# Fitting a minibinder to an antitoxin VbhA domain

A phenylalanine, with methionines close by on the same helix, marks the binding site on this antitoxin VbhA domain-containing protein from Cyanophyceae. Around it lie leucines, glutamates and arginines, giving a surface that is part greasy and part charged. Every structure and every verdict on binding presented here is computed, not measured.

Target sequence: MTRIRDVVQKALASGYLTVEAENQLRRLLTTRYDLEDLNAFMTLQEAAMNGNVRQESRERCGIK

Starting binder, 94 residues: SERIRKEMLELIKYIQENELSPEKTVELVLEFLKDKSAEQIDIAARAVRGAMKKAMKEAEEAGENYVDKPSMKALALIYNVVDSKLGERAKEEN

A model of the two together, with the target as the first chain:
Amino acid sequence: MTRIRDVVQKALASGYLTVEAENQLRRLLTTRYDLEDLNAFMTLQEAAMNGNVRQESRERCGIK
Amino acid sequence: SERIRKEMLELIKYIQENELSPEKTVELVLEFLKDKSAEQIDIAARAVRGAMKKAMKEAEEAGENYVDKPSMKALALIYNVVDSKLGERAKEEN
């Protein structure tokens, strides 16, 4: 079972947050999750805001 | 601007006080953002994140379990919607 922390860890490790991952997070946020998952979500928010994670939704089509 | 931040916080309060469904929450947030620039949506995103951090800090100080609270779940969903729209609008403006 995929958890918010798993999606976040993958994005942090790769430095890249896909549109698919953003949509998955939206679905997971409507389910039951614990404090570790919420903290992971907050960490991802900060990483994206600081530019440490690039977001596919903000990138031009056809990159490479 | 201070106006966008204030408006976003007021929308959050409305959603939380009325305990709107996830579907209605998404609808209202997207409607709020539809005429906003990427810069304005970024201001809104930062406002939502600030509200989340404040709520988490207050709950921790009170010794409360905040993860299961409808108010916190609403904030997390709202942030996801705003951040996703920020990405879309920023791409359109480039």
């Amino acid at each position: 079972m995929t958890r918010i922390r798993d999606v976040v860890q993958k994005a942090l490790a790769s430095g890249y947050l896909t549109v698919e991952a953003e949509n998955q997070l939206r679905r997971l946020l409507t389910t039951r999750y614990d404090l570790e998952d919420l903290n992971a979500f907050m960490t991802l928010q900060e990483a994206a805001m600081n530019g440490n994670v690039r977001q596919e939704s903000r990138e031009r089509c056809g990159i490479k | 601007s201070e106006r966008i931040r204030k408006e976003m916080l007021e929308l959050i309060k409305y959603i939380q006080e009325n305990e709107l469904s996830p579907e209605k929450t998404v609808e209202l947030v997207l409607e709020f953002l539809k005429d906003k620039s990427a810069e304005q949506i970024d201001i809104a995103a930062r406002a939502v994140r600030g509200a989340m951090k404040k709520a988490m800090k207050e709950a921790e100080e009170a010794g409360e379990n905040y993860v299961d609270k409808p108010s916190m779940k609403a904030l997390a969903l709202i942030y996801n919607v705003v951040d996703s729209k920020l990405g879309e609008r920023a791409k359109e403006e480039n």

The binder meets the target mainly through its third and fourth helices and the loop between them. Each design below replaces binder residues in the incumbent, the best design so far, and is judged against it.

## 1. Positions 76 and 94

With alanine 76 to tryptophan and asparagine 94 to aspartate applied, predicted binding is reduced. Ala76 rests against the target's Phe41, while Asn94 only grazes its Arg60. The variant cannot be placed reliably on the target. Tryptophan may be too bulky here, but the replacements' effects cannot be separated, and neither is kept.

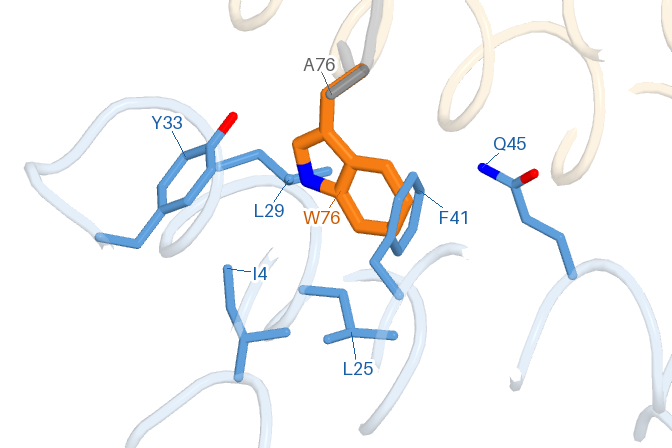
Alanine 76 to tryptophan, overlaid on the incumbent's pose, with the old side chain gray, the new one orange, and target residues including Leu29, Tyr33 and Phe41 blue. These views use one predicted model apiece and draw its polar contacts as dashes; the discussion ignores those that don't recur across predictions.

## 2. Position 84

The serine 84 to lysine form is predicted to grip the target more tightly and becomes the incumbent. Serine scarcely reaches the target's Glu22 and Arg26, whereas the longer lysine lies against Arg26, presumably using its hydrocarbon stem. Elsewhere, binder Lys53 gains a salt bridge to target Glu46, while binder Pro22 and Arg49 give up contacts, so the benefit may not be purely local.

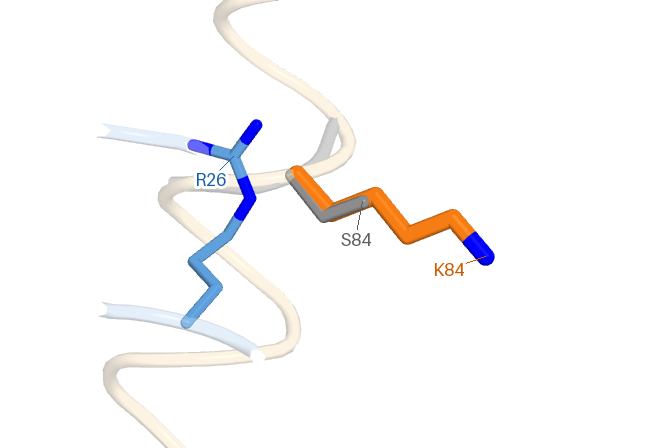
Serine 84 to lysine beside target Arg26, with the old binder overlaid on the new pose.

## 3. Position 67

Calculations indicate that valine 67 to glutamine strongly disfavors complex formation. From the binder's loop, valine nestles against the target's Tyr33, Asp34, Leu35 and Leu38. With glutamine, no dependable binding arrangement emerges. A polar amide probably suits this largely hydrophobic patch poorly, and valine stays.

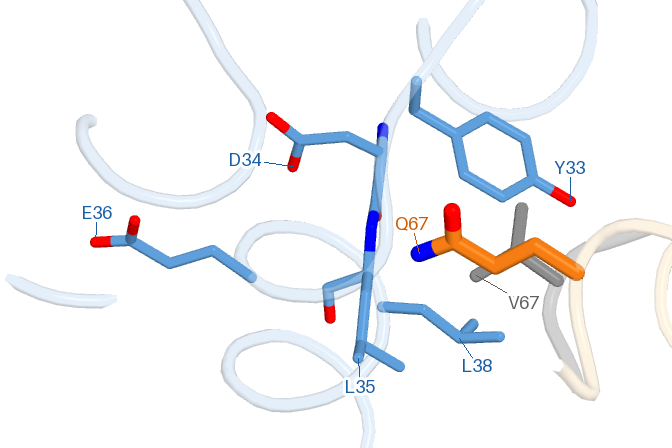
Valine 67 to glutamine, overlaid on the incumbent's pose, near target Tyr33, Leu35 and Leu38.

## 4. Position 52

With methionine 52 to serine applied, binding is expected to fall sharply. Methionine reaches from the third helix to the target's Phe41 and Met42. Short, polar serine likely leaves that greasy surface uncovered, although the variant's placement is too uncertain to confirm this.

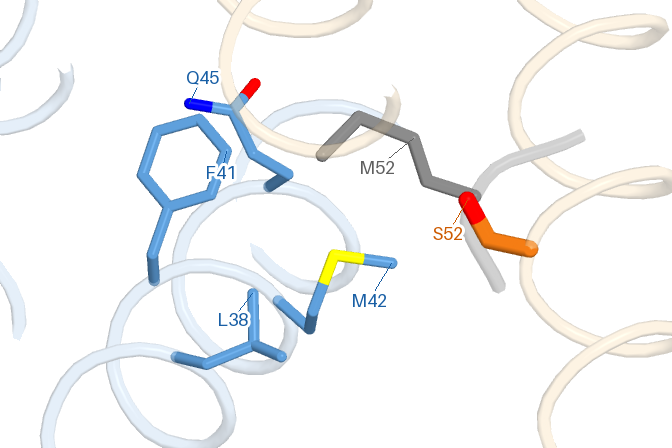
Methionine 52 to serine, facing target Phe41 and Met42.

## 5. Position 79

The tyrosine 79 to leucine form holds the target less tightly in the prediction. Tyrosine lies against the target's Phe41 and Gln45, and the leucine variant yields no trustworthy model of the complex. Hydrophobicity alone seems insufficient to replace the ring's reach and flat face.

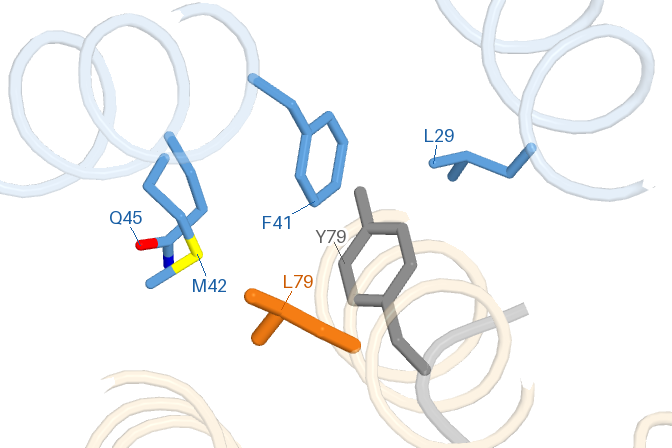
Tyrosine 79 to leucine, near target Phe41 and Gln45.

## 6. Position 49

Calculations indicate that arginine 49 to phenylalanine strongly favors complex formation. In the incumbent, arginine touches the target's Gln45 and Met49 but brings its positive charge near target Arg58. Phenylalanine settles among Met42, Gln45, Glu46 and Met49 of the target, and binder Arg46 and Tyr79 also gain contacts with Met49.

Flexible methionines mold well around aromatic rings, so better packing and relief of charge repulsion plausibly both contribute. Phe49 is carried forward with Lys84.

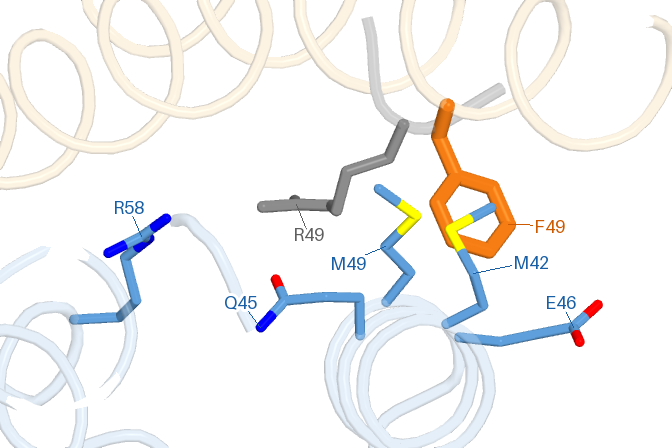
Arginine 49 to phenylalanine, with target Met42, Gln45, Glu46, Met49 and Arg58.

## 7. Position 79

With tyrosine 79 to glutamine applied, modelled binding is greatly reduced. Tyrosine now spans the target's Phe41, Gln45 and Met49 and forms a hydrogen bond with Gln45. Glutamine still touches Phe41 and Gln45 but loses that bond and the Met49 contact. Together with the leucine result, this suggests that the position needs a long aromatic side chain, perhaps with its hydroxyl.

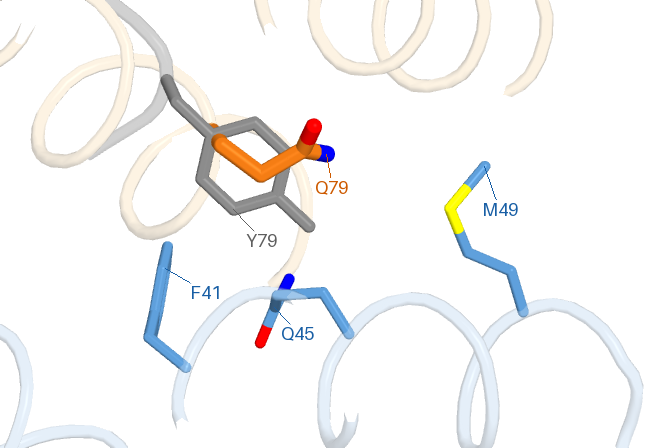
Tyrosine 79 to glutamine, beside target Phe41, Gln45 and Met49.

## 8. Position 94

The asparagine 94 to glutamine form is predicted to grip about as tightly as the incumbent, which stays. The binder's last residue trades contact with target Arg60 for a hydrogen bond to the backbone of target Glu59. At a chain end, which is often mobile, that exchange may be worth little.

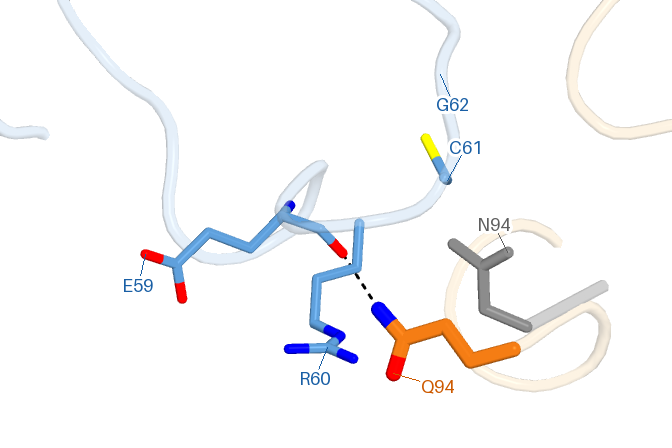
Asparagine 94 to glutamine, near target Glu59 and Arg60.

## 9. Position 83

Calculations indicate that aspartate 83 to leucine strongly disfavors the complex. Aspartate forms salt bridges with the target's Arg26 and Arg58, and its backbone makes a hydrogen bond to Arg26. Leucine merely brushes target Arg26, Phe41 and Gln45. It is similar in shape but offers the arginines no countercharge, which probably explains the loss.

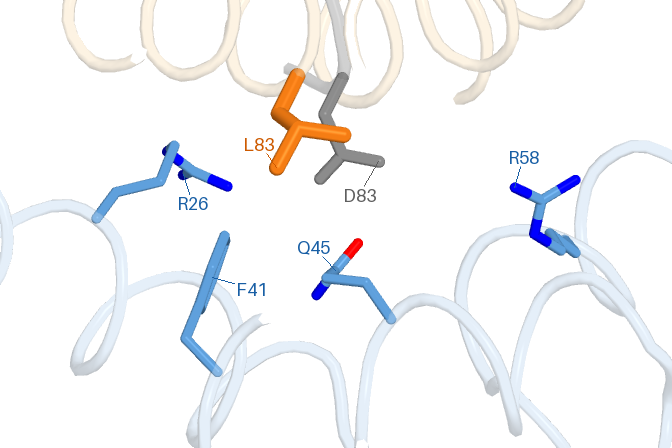
Aspartate 83 to leucine, with target Arg26, Phe41, Gln45 and Arg58.

## 10. Position 46

With arginine 46 to serine applied, predicted binding weakens. Arginine lies along the target's Met49 and donates a hydrogen bond to its backbone. Serine hardly reaches that methionine, and binder Tyr79 loses touch with it too. Arginine's contacts apparently outweigh its nearness to the positive Lys64 of the target.

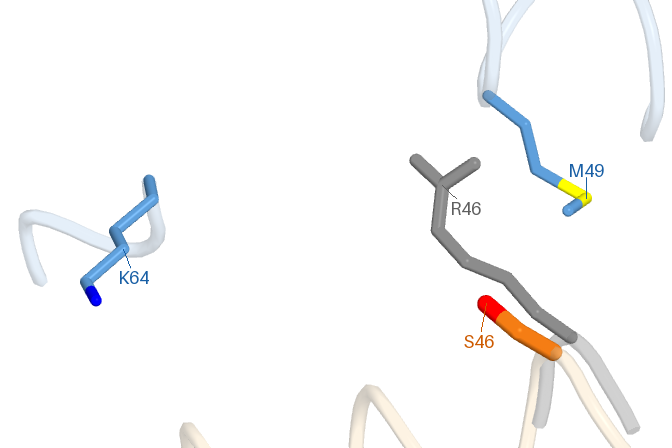
Arginine 46 to serine, near target Met49 and Lys64.

## 11. Positions 67 and 94

The form combining valine 67 to leucine with asparagine 94 to tryptophan has a looser predicted grip. Leucine touches the same target residues as valine, and tryptophan leans on target Glu59 and Arg60. However, binder Tyr66 loses a hydrogen bond to target Asn39, and binder Met72 parts from target Leu38. The larger leucine may nudge the loop, though either replacement could be responsible.

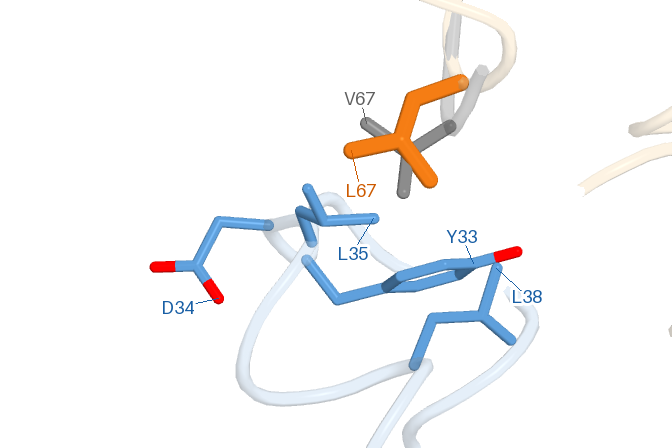
Valine 67 to leucine, against target Tyr33, Asp34, Leu35 and Leu38.

## 12. Position 42

By calculation, aspartate 42 to methionine disfavors complex formation. Both side chains touch the target's Ile63, and the contact that disappears, between binder Val67 and target Leu38, lies elsewhere. The contacts do not readily explain this result.

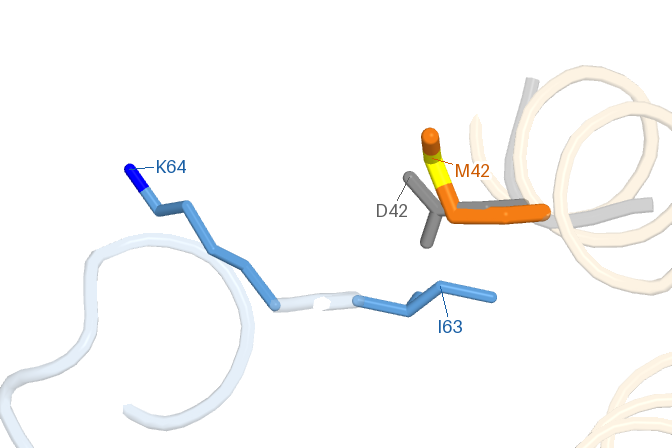
Aspartate 42 to methionine, beside target Ile63 and Lys64.

## 13. Positions 80 and 86

With asparagine 80 to tryptophan and leucine 86 to tryptophan applied, expected binding drops steeply. Asn80 fits against the target's Arg26 and Leu29, with a hydrogen bond to the Arg26 backbone, while Leu86 rests on target Arg58. The variant has no convincing position on the target. Crowding is a reasonable guess, but this pair alone cannot assign it to either ring.

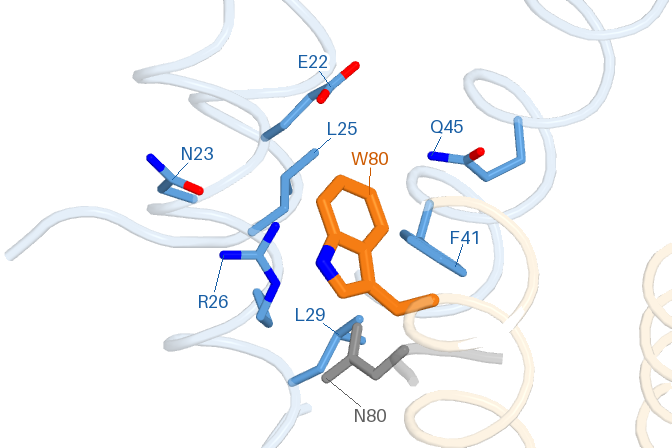
Asparagine 80 to tryptophan, near target Glu22, Arg26 and Leu29.

## 14. Position 49

The phenylalanine 49 to tyrosine form grips about as tightly in the model. Tyrosine preserves the contacts with target Met42, Gln45, Glu46 and Met49 and adds a hydrogen bond to Glu46. The ring appears to do the work, perhaps because the new bond only replaces bonds to water. Phenylalanine is retained.

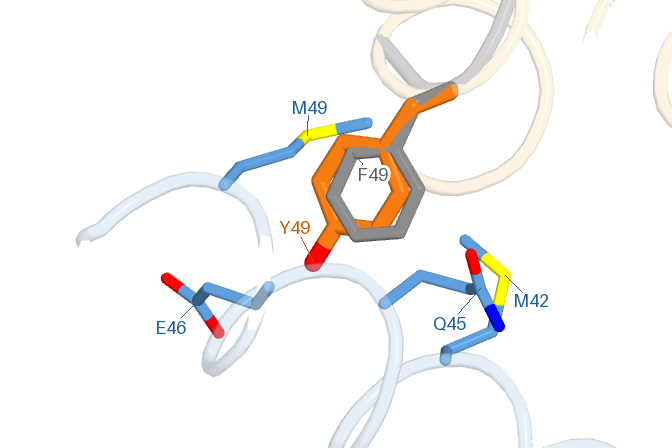
Phenylalanine 49 to tyrosine, among target Met42, Gln45, Glu46 and Met49.

## 15. Positions 76 and 90

Calculations indicate that alanine 76 to valine together with alanine 90 to valine favors complex formation. Ala76 only skims the target's Tyr33, whereas Val76 meets its Leu29. Position 90 shifts its contact from target Cys61 to Arg58. Modest added bulk may fill gaps along the fourth helix, despite some contacts lost elsewhere. Neither valine can be credited alone, and both enter the incumbent.

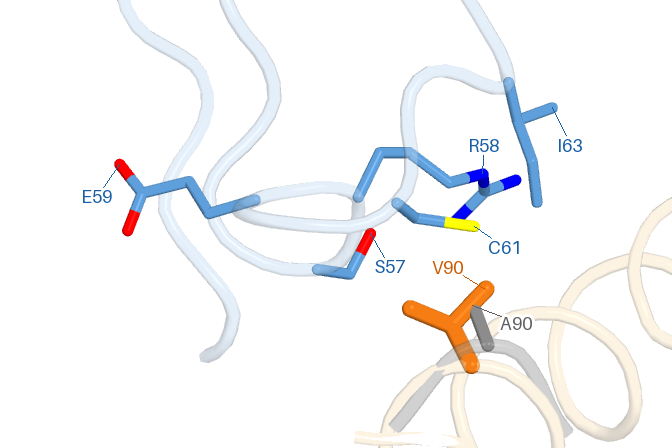
Alanine 90 to valine, near target Arg58 and Cys61.

## 16. Positions 45 and 83

With alanine 45 to leucine and aspartate 83 to arginine applied, computed binding is much reduced. Leucine makes fuller contact with the target's Met49. Arg83 forms a hydrogen bond with target Gln45 but forfeits the salt bridges to Arg26 and Arg58, placing a positive charge near the latter. Given design 9, the charge reversal is the likelier cause, although it is not isolated here.

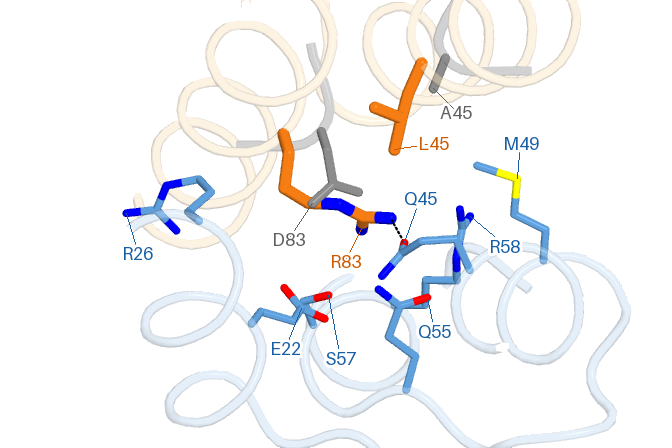
Aspartate 83 to arginine and alanine 45 to leucine, with target Arg26, Gln45, Met49 and Arg58.

## 17. Position 53

The lysine 53 to arginine form is expected to hold the target about equally well. Both residues form a salt bridge with target Glu46, and arginine also touches target Met42. The shared charge seems to matter more than the extra contact, and lysine stays.

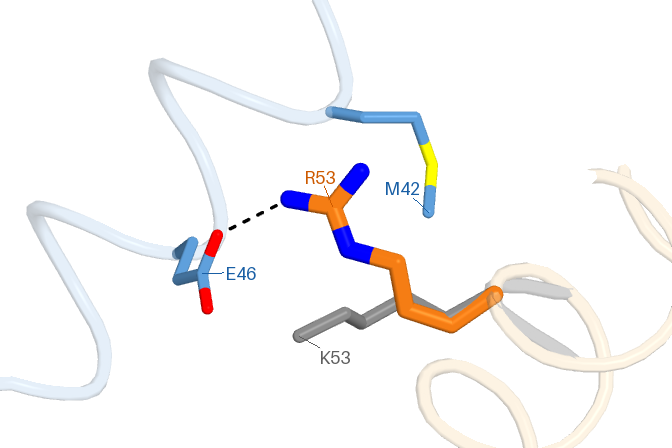
Lysine 53 to arginine, beside target Met42 and Glu46.

## 18. Position 94

Calculations indicate that asparagine 94 to glutamine, now on the newer incumbent, is roughly neutral toward complex formation. Either amide bonds to the backbone of target Glu59 and lies against Arg60, so the extra length appears to add nothing. Asparagine remains.

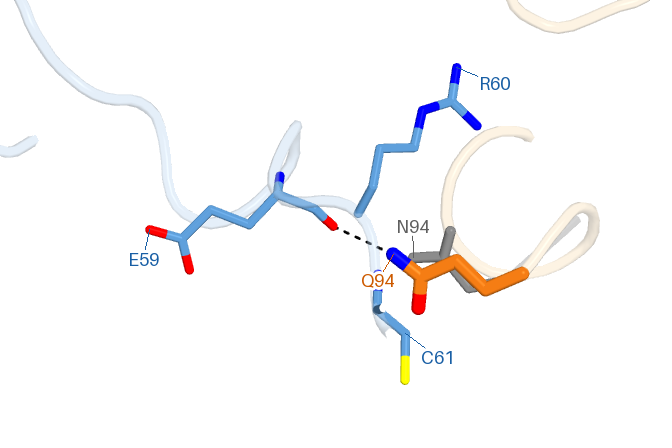
Asparagine 94 to glutamine, with target Glu59, Arg60 and Cys61.

## 19. Position 86

With leucine 86 to tryptophan applied alone, predicted binding is reduced. Both side chains rest on the target's Arg58, so the contacts leave the cause unclear. The steeper drop in design 13 suggests that Trp80 carries its own cost, although the incumbents differ.

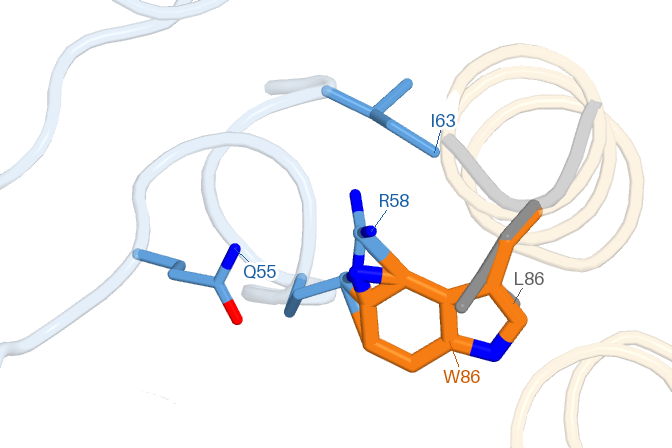
Leucine 86 to tryptophan, near target Gln55, Arg58 and Ile63.

## What this target wants from a binder

Design 15 is the best overall, with a confidently modelled interface and far better predicted binding than the start. It carries arginine 49 to phenylalanine, alanine 76 to valine, serine 84 to lysine and alanine 90 to valine.

Final sequence: SERIRKEMLELIKYIQENELSPEKTVELVLEFLKDKSAEQIDIAARAVFGAMKKAMKEAEEAGENYVDKPSMKALVLIYNVVDKKLGERVKEEN

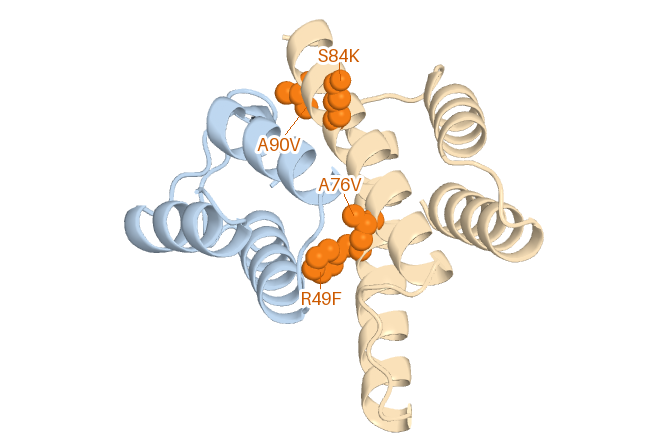
The whole final complex, with the target pale blue, the binder pale orange, and side chains that differ from the start as orange spheres.

The predictions favor hydrophobic cover for the target helix bearing Phe41, Met42 and Met49. On the binder, that means phenylalanine or tyrosine at 49, methionine at 52 and tyrosine at 79, with a compact valine at 67 for the neighboring patch. Valines at 76 and 90 are favored as a pair.

Around this center, they favor matched charges and sufficient reach. Binder position 83 calls for aspartate to meet the target's Arg26 and Arg58, and either lysine or arginine at 53 pairs with its Glu46. Arginine at 46 and lysine at 84 each outperform serine, while position 94 accepts either amide.

The predictions argue against polar replacements at 52 and 67, losing the ring at 49 or 79, removing the negative charge at 83, and placing methionine at 42. Bulk also deserves caution: tryptophan is disfavored at 86, and every paired design that puts it at 76, 80 or 94 has weaker predicted binding.